The target is a DUF2147 domain-containing protein from Legionellales, or possibly one domain of it: MSQIIKLCWGVTIWCLAIGFASAASPLGNWTTIDDVTGKKRAVVRISQARDNTLNATIVRVYAQPGDINKCHKCSGRFKNKPIIGLPFGWGFKQTAANKWTGGRILDPKTGKIYHAQMTLKDNKLYVRGYIGISLIGRTQTWVR

The starting design is a minibinder of 63 residues: DLLKELKEDYKDLQIMMREMKKYIAKMKKAGKFNAKARAEAKQMKKLYLDNKKVFMDKLKKAQ

The site centres on a target strand running from Gly111 to His115, with Arg104 and Thr110 nearby. It also includes two loops, His72 to Gly76 and the more hydrophobic Ile131 to Ile133. The binder meets this surface with two helices. Every structure and effect described here rests on computational prediction rather than measurement.

The first design carries Leu47→Thr in the binder's second helix, where leucine lies against target Arg104, Ile113, Tyr114 and His115. With this mutation introduced, predicted affinity falls. Threonine hydrogen-bonds to Arg104 but packs only against Ile113, and the binder loses contacts with target Ile133. The shorter side chain probably covers too little of the strand.

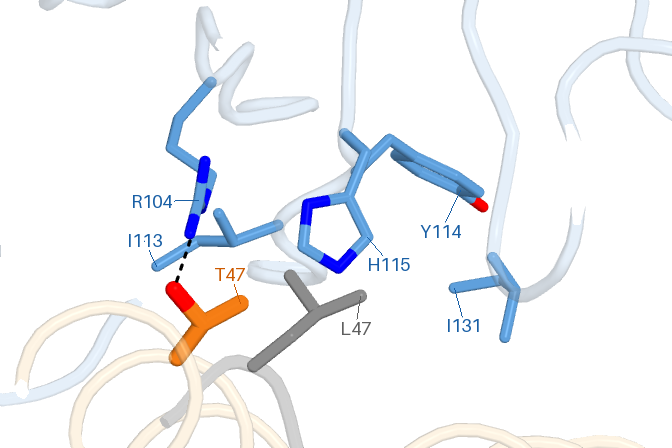
Leu47→Thr beside target Arg104 and Ile113 to His115, with the old side chain gray, the new one orange and target residues blue. In every panel, a dashed line is a polar contact in that particular model; the text follows the consensus of the predictions, so the two can differ.

Asp12→Thr, in the first helix, replaces a residue that forms a salt bridge with target Lys112 and touches Ile131. Adding it should make binding much weaker. Threonine only grazes Lys112, which suggests that the lost charge pair matters.

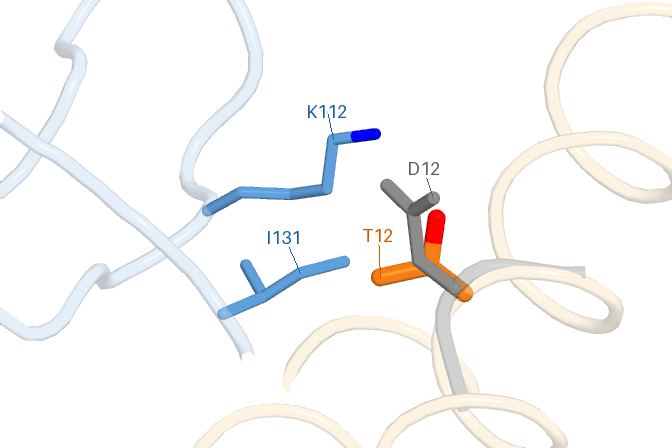
Asp12→Thr with target Lys112 and Ile131.

Met44→Pro alters a second-helix residue resting on target Ile133. The variant shows greatly reduced predicted binding. Proline scarcely reaches target His115, and binder Gln43 and Asp50 each lose a polar contact with target Arg104. Lacking a backbone amide hydrogen, proline may distort the helix.

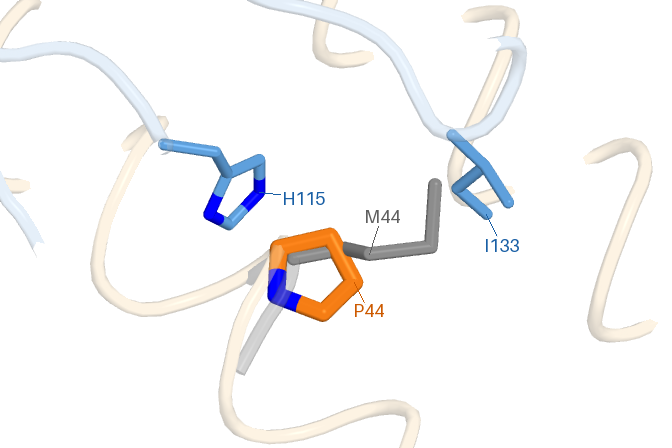
Met44→Pro with target His115 and Ile133.

Leu47→Met exchanges the leucine on target Arg104 and Ile113 to His115 for a flexible, unbranched residue. With it, computed affinity falls sharply. Methionine keeps the strand contacts but not Arg104, while binder Asp57 and Lys58 lose contacts with target Ser75 and Lys73, respectively. Hydrophobicity without leucine's shape seems insufficient.

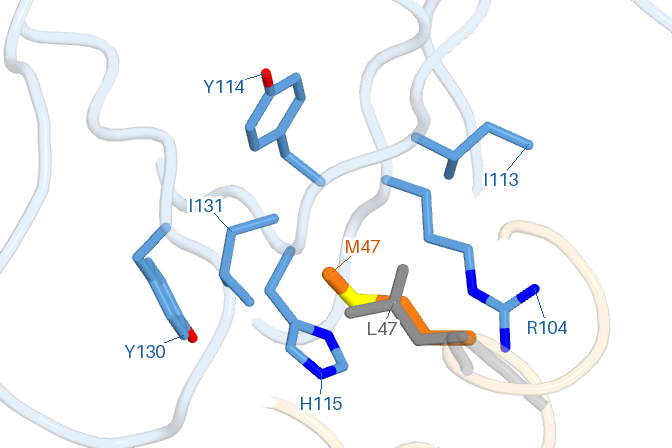
Leu47→Met with target Arg104 and Ile113 to His115.

Val54→Asn changes a second-helix residue that touches only target Gly111. This mutation is expected to tighten binding, and it is carried forward in the best design so far. Asparagine keeps that contact and adds hydrogen bonds to target Ser75 and the backbones of Lys73 and Gly111. Its small amide appears to tie loop and strand together, outweighing a lost salt bridge between binder Asp50 and target Arg104.

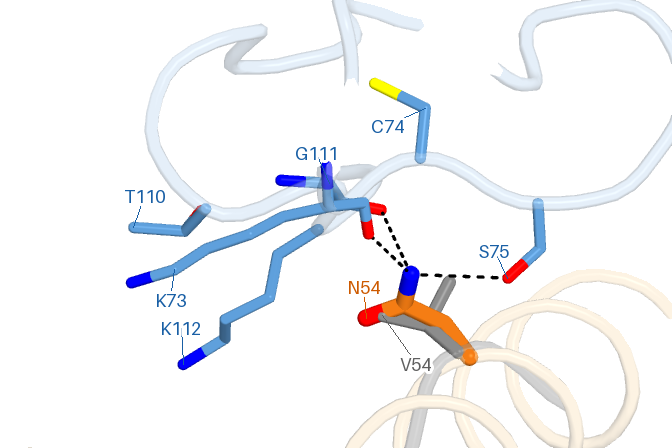
Val54→Asn with target Lys73, Ser75 and Gly111.

On this new background, Leu47→Ser shortens the side chain covering target Ile113, Tyr114 and His115. The variant shows far poorer predicted binding and cannot be placed reliably on the target. Serine is presumably too small and polar to fill leucine's place.

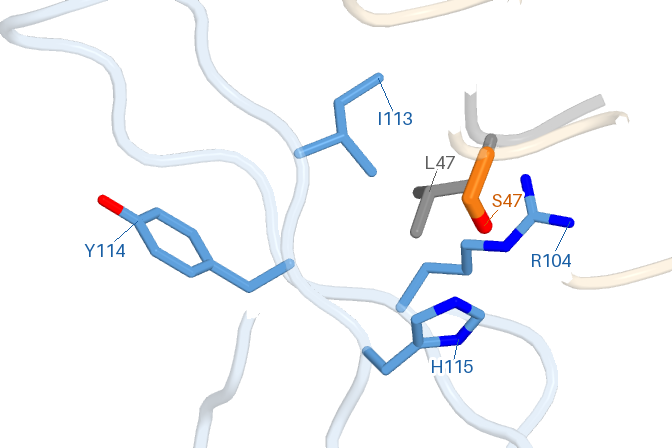
Leu47→Ser with target Arg104 and Ile113 to His115.

Asn51→Leu replaces a second-helix amide that touches target Ile113 and hydrogen-bonds to its backbone. With leucine introduced, modelled affinity drops steeply, and no dependable binding arrangement emerges. The two residues are similar in size, so the missing hydrogen bond is a likely cause.

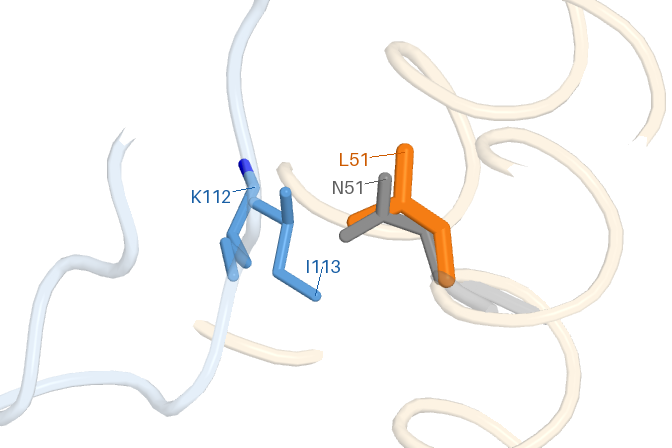
Asn51→Leu laid onto the earlier design's pose, with target Lys112 and Ile113.

Asn54→His puts a ring where asparagine bonds to target Lys73, Ser75 and Gly111. It should weaken binding considerably. Histidine bonds to the target backbone at Lys73 and Thr110 but merely touches Ser75 and Gly111, and binder Lys58 loses its contacts with Lys73 and Thr110. The larger side chain may disrupt a closely fitted network.

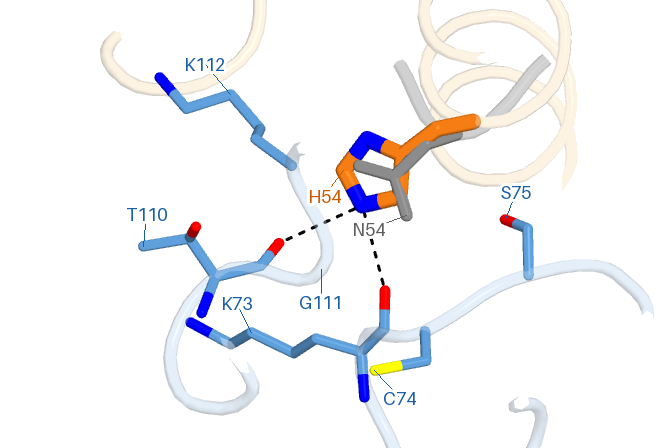
Asn54→His with target Lys73, Ser75, Thr110 and Gly111.

Leu47→Arg brings a long, charged residue to the position lying on target Ile113 to His115. Predicted binding is greatly reduced, and the variant's position on the target is uncertain. Arginine probably fits leucine's space poorly, and nearby target Arg104 may repel it.

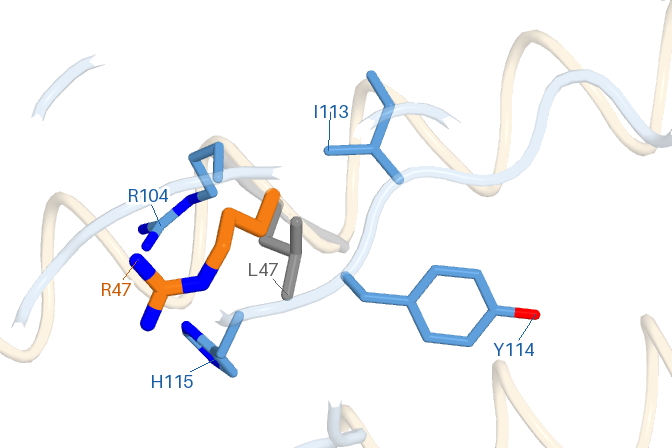
Leu47→Arg laid onto the earlier design's pose, with target Arg104 and Ile113 to His115.

Met16→Glu replaces a first-helix methionine in contact with target Ile131. With it, predicted affinity rises, and Glu16 joins Asn54 in the best design so far. Glutamate rests against target His115 and hydrogen-bonds to both that residue and the Gly132 backbone. Binder Glu5 and Glu19 gain contacts with target Thr110 and Ile133, respectively, although Asp9 loses its packing against target Lys112. Directed polar bonds seem to serve this position better than a hydrophobic contact.

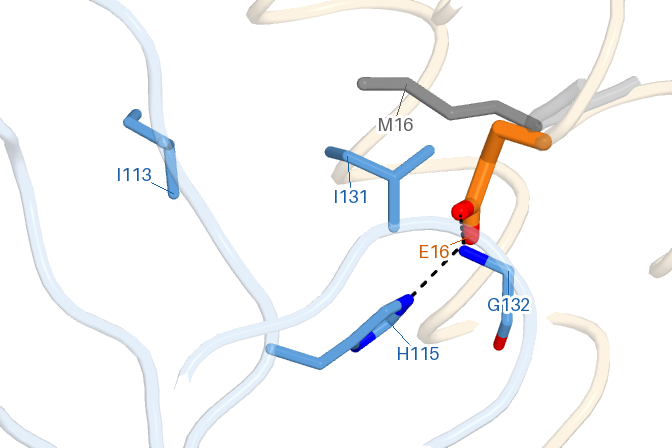
Met16→Glu with target His115, Ile131 and Gly132.

Asp9→Val removes a first-helix carboxylate that still forms a salt bridge with target Lys112. Adding it should make binding much weaker. The complex cannot be modelled with confidence, plausibly because valine offers the lysine no opposite charge.

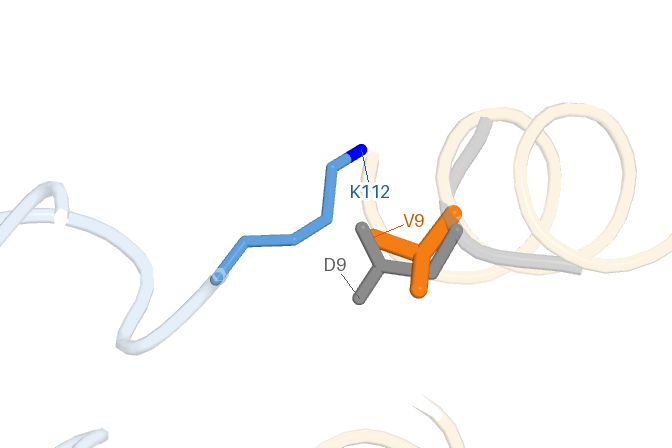
Asp9→Val laid onto the earlier design's pose, with target Lys112.

Leu47→Phe places an aromatic ring where leucine meets target Ile113, Tyr114 and His115. The variant shows much lower computed binding, with no well-defined placement. The rigid ring is perhaps too bulky, again pointing to a requirement for shape.

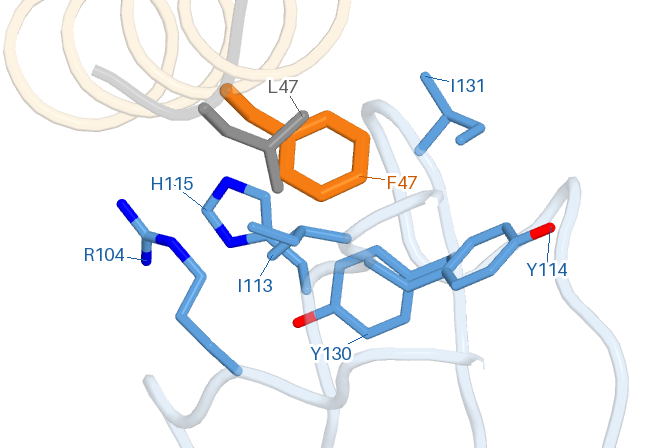
Leu47→Phe with target Ile113 to His115, Tyr130 and Ile131.

Asn54→Arg lengthens the side chain linking target Lys73 and Ser75 to Gly111. With arginine introduced, predicted affinity falls a long way, leaving the contacts unresolved. Arginine is probably too long to reproduce asparagine's close bonds to the backbone.

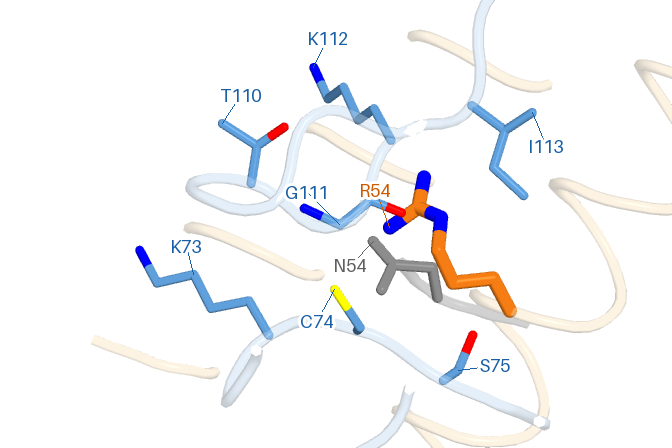
Asn54→Arg with target Lys73 to Ser75 and Thr110 to Ile113.

Asn54→Trp exchanges the same amide, bonded to target Lys73, Ser75 and Gly111, for an indole. Binding is expected to be far weaker, and no trustworthy pose is found. Tryptophan likely crowds the junction of loop and strand, and its single side-chain donor is a poor substitute for an amide.

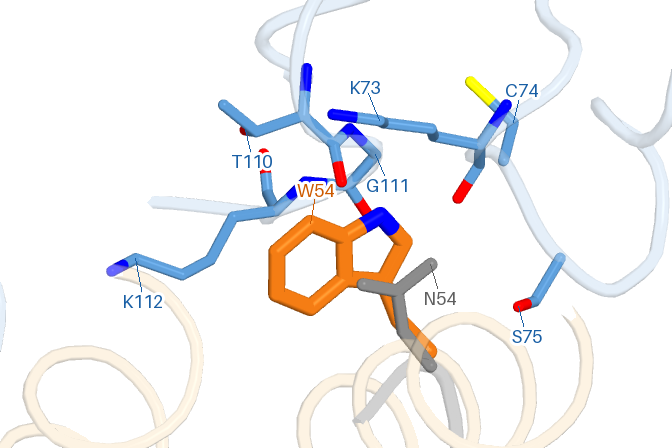
Asn54→Trp laid onto the earlier design's pose, with target Lys73, Ser75 and Gly111.

Asp57→Leu replaces a second-helix residue that hydrogen-bonds to target Ser75. The variant shows sharply reduced predicted binding, and its orientation is unclear. Leucine's side chain cannot accept a bond from the serine hydroxyl, which may account for the loss.

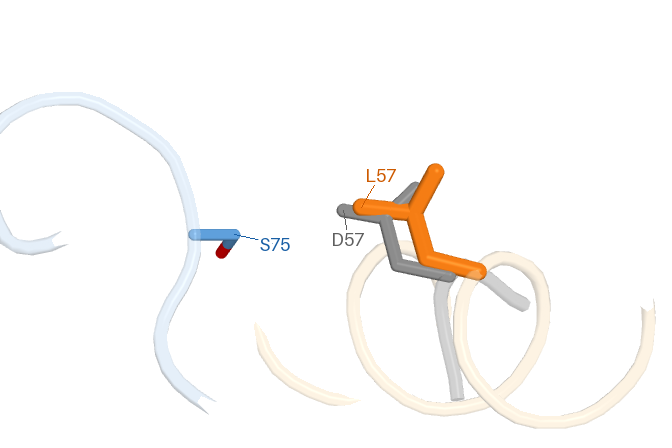
Asp57→Leu with target Ser75.

Asp57→Arg reverses the charge of this partner of target Ser75. With it, modelled affinity drops markedly. Arginine bonds to the target backbone at His72 and Cys74 but lies against the positively charged Lys79. Binder Lys61 loses its own bond to His72, and Glu16 its bonds to target His115 and Gly132. As with leucine, the Ser75 bond is missing, and repulsion may add to the cost.

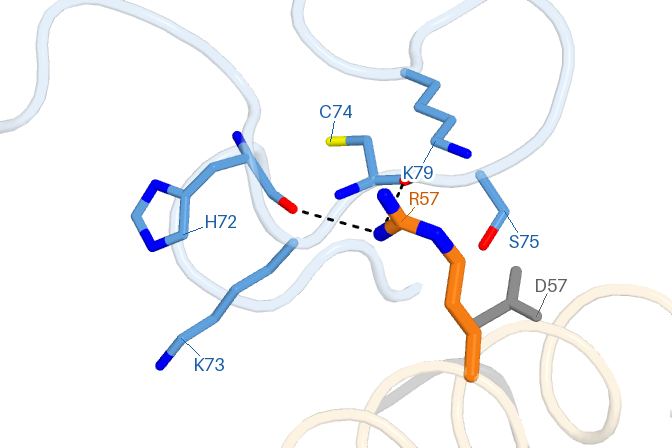
Asp57→Arg with target His72, Cys74, Ser75 and Lys79.

Glu5→Lys changes a first-helix residue that forms a salt bridge with target Lys73 and touches Thr110. The mutation should weaken binding greatly. No convincing complex is obtained, probably because an attractive pair becomes two like charges.

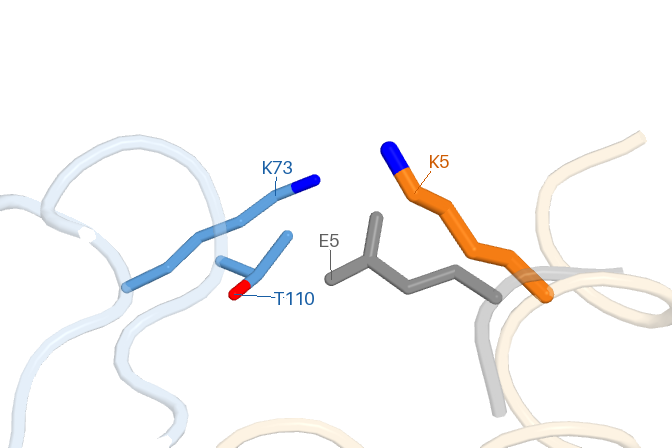
Glu5→Lys laid onto the earlier design's pose, with target Lys73 and Thr110.

The best design overall carries Met16→Glu/Val54→Asn, has a confidently modelled interface and is predicted to bind far better than the starting design. Its sequence is: DLLKELKEDYKDLQIEMREMKKYIAKMKKAGKFNAKARAEAKQMKKLYLDNKKNFMDKLKKAQ

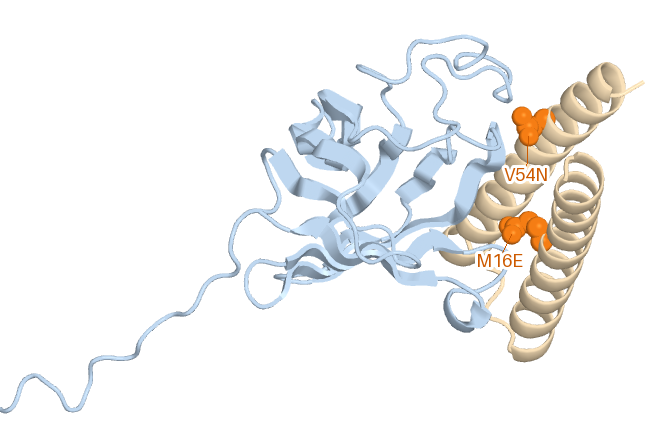
The final complex, with the target pale blue, the binder pale orange and the Met16→Glu/Val54→Asn side chains as orange spheres.

Against this target, the predictions favor a closely fitted hydrophobic contact surrounded by specific polar ones. On the binder's second helix, Leu47 covers target Ile113 to His115 and outperforms every smaller, larger or more flexible replacement tried. Compact amides suit positions 51 and 54, where they bond to the target backbone, and Asp57 supplies a short acceptor for target Ser75. Binder Lys58 and Lys61 add backbone bonds, although neither is tested by mutation.

On the first helix, the predictions favor acidic side chains: Glu5 for target Lys73, Asp9 and Asp12 for target Lys112, and Glu16 for target His115 and Gly132. They argue against removing or reversing the salt-bridging charges, putting proline at position 44, enlarging residue 54, or trading the hydrogen bonds at positions 51 and 57 for hydrophobic side chains.